# Designing a minibinder against a GCN5-related N-acetyltransferase

Our target was a GCN5-related N-acetyltransferase.

Target sequence: MQSDTLLVREAAENDLAAVLSLYTHLHDADEKADGRALERAWREILADPRTRLFLLEYEGVPVSSCVLHILQNLTRGARPYGLIENVVTRREFRNRGFGTALLDHALGHAWRQNCYKVMLLTGRSEQNVFRLYEKAGFVRGAKEGLIAYPPQ

Starting binder sequence: NLLIEALDEFKKYFKLVLSEKEAEEYIKKKKEQIRKNPKAFEKEPAPFYIGGKKIEGEANRFVAKKGNKEITVSLVFEGDKVRALTKVMRLN

Predicted structure:
């Protein structure tokens, strides 16, 4: 019997190298991290019940990832909300529905946690990126995004 | 029955949450249930996507829980080919 499989799961302790490899497809040039700072952040991510780092494997190979943050909230009947960051798919695996499958899983988790919304920000403007998010159920134009950077 | 045959191939995914013995027992029980009532199995809503392909129709959905983890395996057949989406999720 021929098979073709996807696996979506949370990252575990041994996945740091795979996640960092995926992140080379997210940013062309990224700031280097101190090894101790990187290890500390990894441990904190894995230990945080409100942070979920999801991985998607295609035929046993990690090809896509995102991070879901569940944020406590006092409005909207004290319902939490979600923020998704670091959505990435390896370049050679893009436009194959992997990002959609990953986002569907992350959104499903957020809804089970009673989130009243999930949001993300993107600096990308390509139509295929917008189609990815729209296919997963995100709507454009509901809010205005504002960013502040630290002083020089 | 193609569904019964597929369950043995996908035991490795149930073992992401279940022990070897528990996965064997789960699969044995599901095969028995399929033989008794092939139409009674829970279906995943369609359409959904596997490997970049839109899947029309229903997927056969298998769910197991242990502790704070849940695994869902959804299987769709295209002739003799099976496509699968496996999800492992922490519940709390």

Every structure and every effect on binding described here was computed, not measured, so each was to be taken as a prediction.

## 1. T86K + R90K

Both residues sat on the binder's strand 4. T86 paired through its backbone with the target's L6 and V8, and its side chain rested on L7. R90 made a salt bridge with the target's E10 but also lay near R52, another positive charge.

Together the substitutions were predicted to destabilize the complex severely, and the baseline stayed put. The model gave no trustworthy placement for the pair, so there were no new contacts to read. One plausible factor was K86, which put a charge where the neighbor was greasy L7.

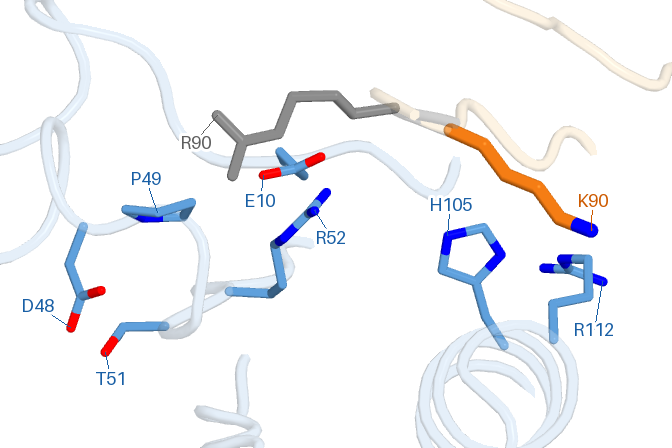
Close-up of R90K laid onto the earlier design's pose, with the old side chain gray, the new one orange, and target residues including E10, R52 and H105 blue. Throughout, dashed lines are the polar contacts of just the one model drawn; the text follows the consensus of the predictions, so the two can differ.

## 2. E5S + A84P

E5, on helix 1, only grazed the target's M1. A84, mid-strand 4, paired backbone to backbone with D4 and L6 and touched T5.

Computed binding went down sharply, and the baseline was kept. Again the model offered no reliable pose. The likelier culprit was P84, since proline cannot pair along a strand as fully as other residues, though the two changes were not separated.

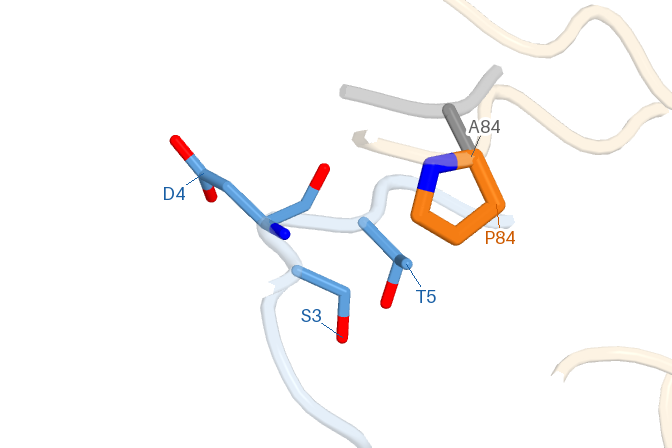
Close-up of A84P laid onto the earlier design's pose, with the target's S3, D4 and T5.

## 3. Y13T + G52R

Y13, on helix 1, hydrogen-bonded to the target's T5. G52, in a binder loop, shared a backbone-to-backbone hydrogen bond with R96.

The modelled interface neither improved nor deteriorated noticeably, so the baseline was unchanged. T13 held no steady contact. R52 of the binder bonded to the backbone of the target's N95 and lay against R96, a neighbor of like charge. Perhaps the new contact and the losses roughly cancelled.

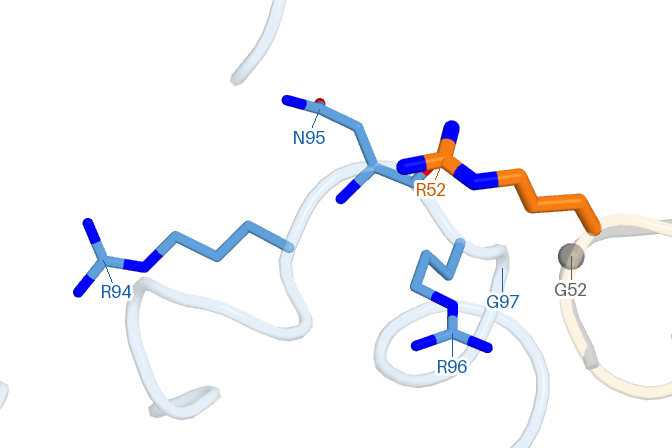
Close-up of G52R, with the target's R94, N95, R96 and G97.

## 4. T86I + R90N

This step returned to two strand 4 positions. In the baseline, T86 still paired with L6 and V8 and touched L7; R90 still bridged to E10 beside the like-charged R52.

The pair was predicted to boost binding, and it became the new baseline. I86 kept the backbone pairing and the packing on L7, while N90 made only light contact with E10, R52 and H109. Y13 lost its bond to T5, but V88's backbone gained one to H105. A greasier side chain facing L7 may have helped; the model did not say how much each substitution contributed.

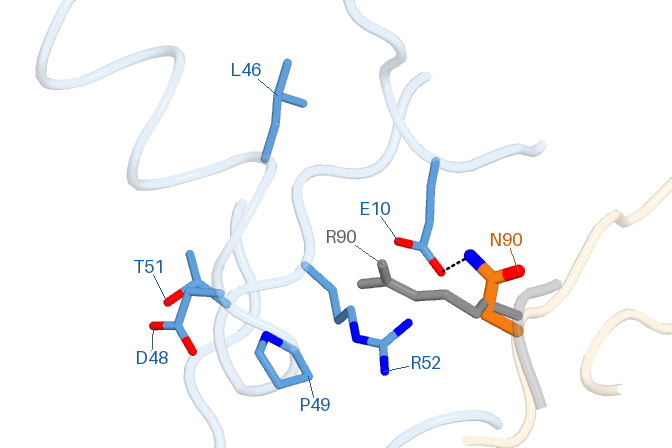
Close-up of R90N, with target residues including E10, P49 and R52.

## 5. E70Q + V88P

E70, on the binder's strand 3, made a salt bridge with the target's R112. V88, on strand 4, paired with V8 through its backbone, reached H105 the same way, and packed on R9.

The modelled interface deteriorated badly, and the baseline stood. Q70 had no steady contact. P88 touched L7 and R9 but lost the backbone bonds to V8 and H105, and packing by L16, A84 and M89 slipped away too. The lost strand pairing probably mattered, as did the missing charge pair, in unknown proportion.

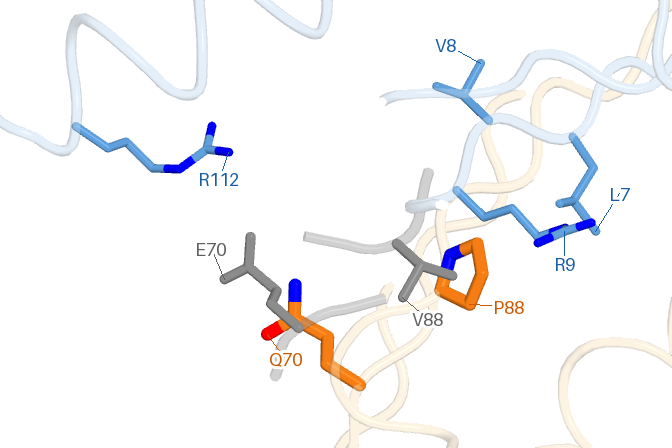
Close-up of V88P and E70Q, with the target's L7, V8, R9 and R112.

## 6. L2K + K87E

L2, near the start of helix 1, packed on the target's M1. K87, on strand 4, lay against H105.

Computed binding went up, and this pair was carried forward. K2 scarcely met M1. E87 kept its packing on H105 and added a hydrogen bond to it. Nearby, M89 traded R112 for G108, and K81 settled against D4. An acidic side chain plausibly suited H105 better than a positive one, though L2K came along for the ride and its share was unknown.

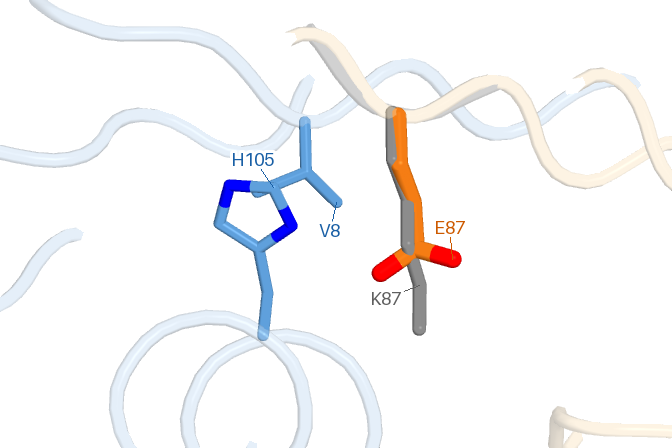
Close-up of K87E, with the target's V8 and H105.

## 7. L85M + E87L

L85, on strand 4, packed on the target's L6. E87 was the residue just introduced, bonded to and packed against H105.

The combination was predicted to destabilize the complex heavily, so the baseline held. No dependable pose emerged, and the contacts could not explain the result. A reasonable guess was that L87, having no polar group, could not replace the bond to H105.

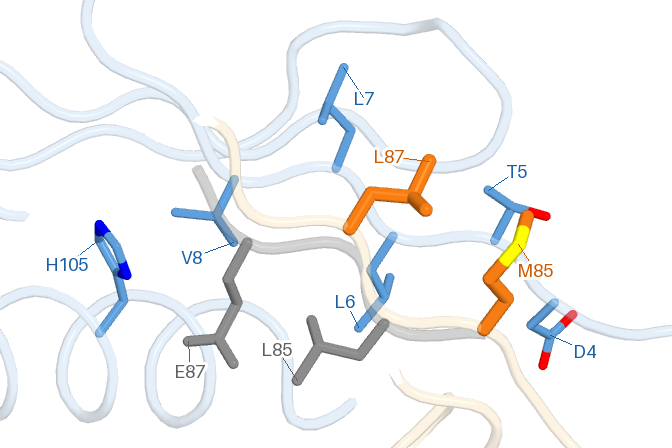
Close-up of E87L and L85M, with target residues including L6, V8 and H105.

## 8. L85M + M89D

L85M appeared again, now beside a substitution at M89, a strand 4 residue packed on H105, G108 and H109 of a target helix.

Predicted binding barely moved, and the baseline remained. M85 packed on L6 and V8. D89 formed a salt bridge with R112 and a hydrogen bond with H109, while sitting near the like-charged E10; V88's backbone lost its bond to H105. The new charge pair may have been offset by these costs. L85M was tolerated here, which cast more suspicion on E87L in the previous step without proving it.

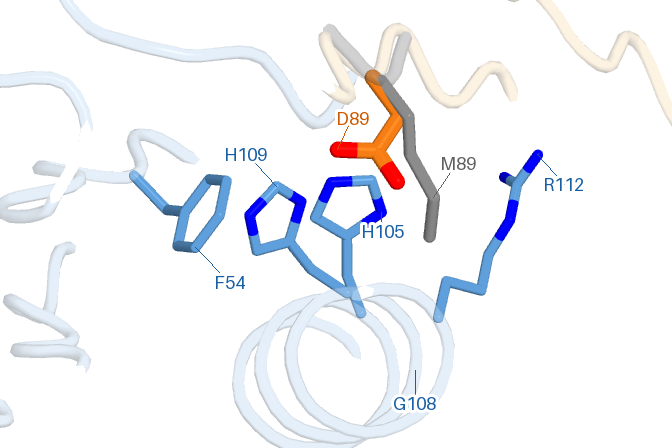
Close-up of M89D, with target residues including H105, H109 and R112.

## 9. G57K + M89D

M89D returned with a different partner. G57, on strand 2, had no steady contact with the target; M89 still packed on H105, G108 and H109.

This time the modelled interface improved, and the pair became the baseline. K57 touched nothing on the target either. D89 again bridged to R112 and bonded to H109, with E10 close by. Y13 moved from T5 to L7, and Y49 gained packing on L6 and A101. The acid suited R112's positive charge, but contacts did not explain why this pairing fared better than the last.

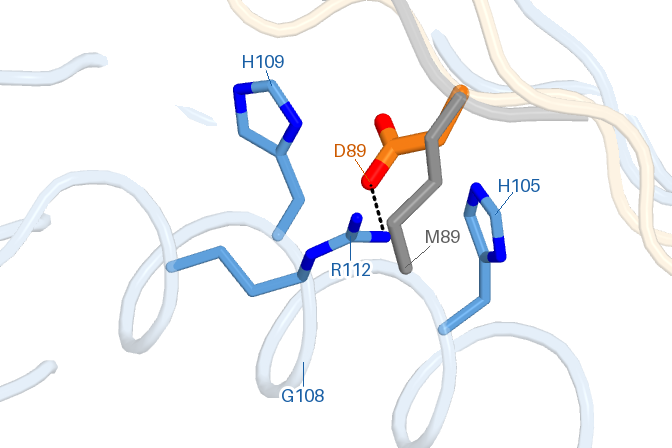
Close-up of M89D, with the target's H105, G108, H109 and R112.

## 10. E5R + E87R

E5 still only skimmed M1. E87 held its hydrogen bond and packing on H105.

The substitutions were predicted to diminish binding, and the baseline was retained. R5 packed on M1, but R87 had only faint contact with V8 and H105. Y49 lost L6 and T100, and Y13 went back from L7 to T5. Losing the acid-to-histidine bond was a likely cost.

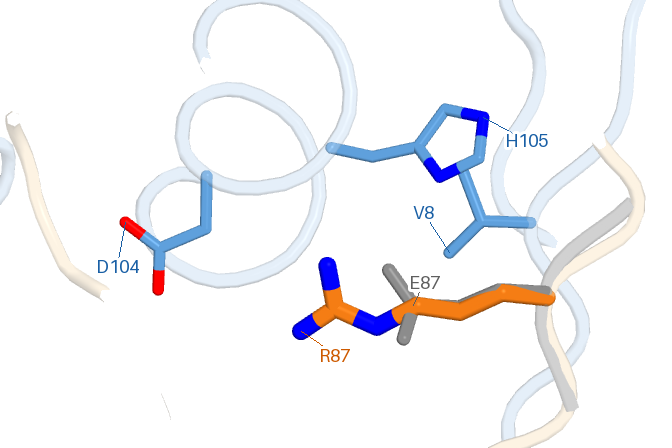
Close-up of E87R, with the target's V8, D104 and H105.

## 11. E70R + A84R

E70 supplied the salt bridge to R112. A84 supplied backbone pairing with D4 and L6, plus a small contact with T5.

Computed binding went down, and the baseline did not change. R70 now faced R112 with the same charge. R84 kept the backbone pairing and bonded to S3, yet the whole pose shifted, and A6, Y13 and Y49 each lost packing. Repulsion at R112 was a probable contributor; R84's own effect stayed hidden.

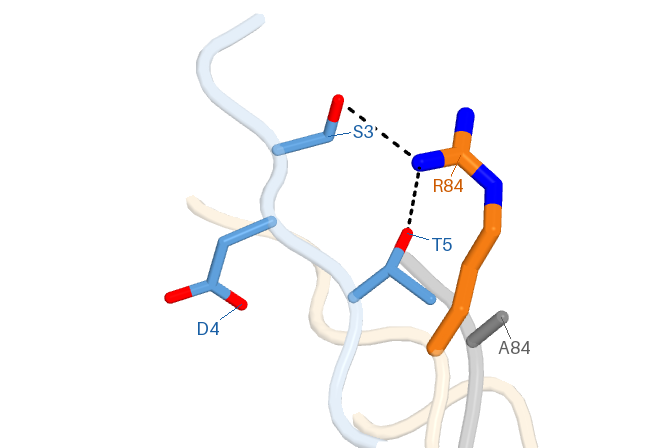
Close-up of A84R, with the target's S3, D4 and T5.

## 12. L91K + N92M

These were the binder's last two residues. L91 packed on R112; N92 bonded to R52 through side chain and backbone, and to Q113 through backbone.

The modelled interface deteriorated, so the baseline persisted. K91 made slight contact with R52 and Q113. M92 packed on P49, R50, I70 and Q113 but lost N92's hydrogen bonds, and E70's bridge to R112 vanished. Greasy packing may not have repaid the lost polar contacts.

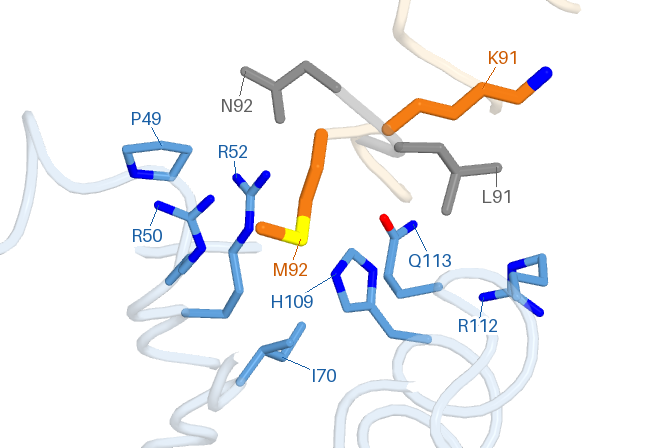
Close-up of N92M and L91K, with target residues including P49, R52, R112 and Q113.

## 13. E5K + A84P

A84P came back with a new partner. E5 brushed M1, and A84 paired with D4 and L6.

The step was predicted to destabilize the complex, and the baseline was untouched. K5 still only brushed M1. P84 packed on S3 and T5 and kept its backbone bond to L6, but not the one to D4. That missing pairing was the simplest explanation.

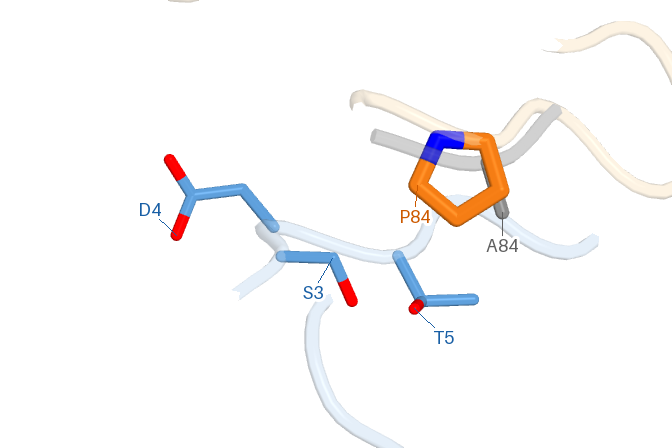
Close-up of A84P, with the target's S3, D4 and T5.

## 14. V82S + D89N

V82, on strand 4, packed on M1 and S3 and paired with Q2 and D4. D89 bridged to R112 and bonded to H109.

Predicted binding fell steeply, and the baseline survived. S82 kept its pairing and M1 but lost S3. N89 kept only a hydrogen bond to R112, and E70's salt bridge disappeared as well. Losing negative charge beside R112 probably hurt, with the smaller, more polar S82 a possible accomplice.

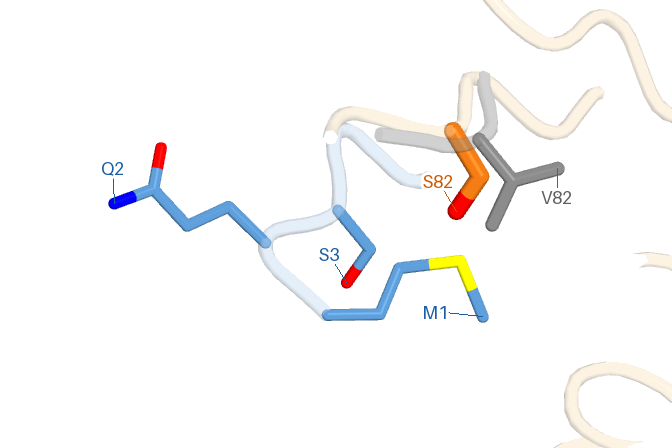
Close-up of V82S, with the target's M1, Q2 and S3.

## 15. E70K + A84Y

E70 again began in its salt bridge with R112, and A84 in its pairing with D4 and L6.

Together they were predicted to weaken binding, and the baseline stayed. K70 set like charge near R112. Y84 retained the pairing and packed on S3 and T5, while A6 lost M1 and I86 lost T5. The charge clash was a fair suspect, but the bulky Y84 could not be cleared.

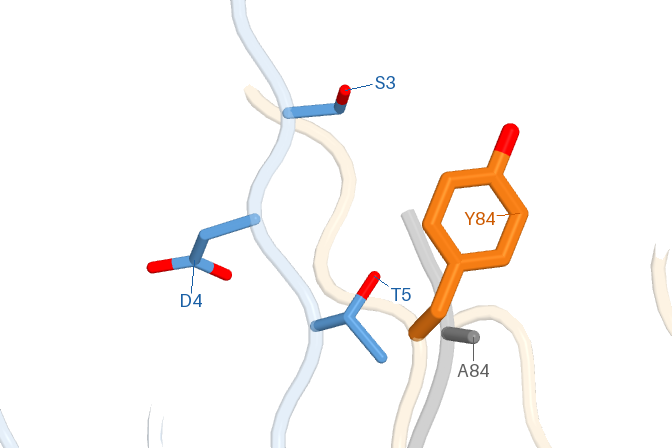
Close-up of A84Y, with the target's S3, D4 and T5.

## The overall best

The best design was the baseline set at step 9, carrying L2K, G57K, T86I, K87E, M89D and R90N. Its binding was predicted to be far better than the starting design's.

Final binder sequence: NKLIEALDEFKKYFKLVLSEKEAEEYIKKKKEQIRKNPKAFEKEPAPFYIGGKKIEKEANRFVAKKGNKEITVSLVFEGDKVRALIEVDNLN

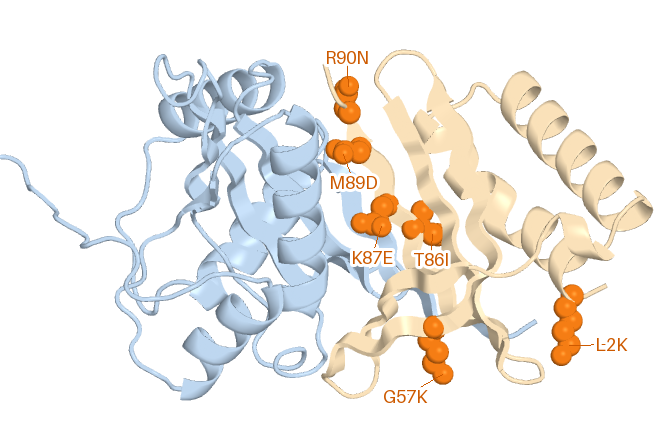
The whole final complex, with the target pale blue, the binder pale orange, and the side chains that differ from the start shown as orange spheres.

## What this target wanted from a binder

The predictions favored a binder whose strand 4 paired along the target's edge strand, from Q2 to V8. Positions 82, 84, 86 and 88 carried that pairing. Proline fared poorly at 84 and 88, always alongside another change. Small A84 outlasted R and Y, though both came with a lost salt bridge at 70. At 86, greasy I suited L7; K did badly in company.

Facing the target's helix, the predictions favored acids: E87 for H105, D89 for R112 and H109, and E70 for R112. K, L and R at 87 all ranked below E, and every replacement of E70 lost its bridge, but none of these was tested alone. N90 belonged to a winning pair, and N92's polar contacts with R52 seemed worth keeping.

Helix 1 and Y49 added greasy packing on M1, L6 and L7. Above all, the predictions advised against positive charge near R112 and against breaking strand 4's pairing.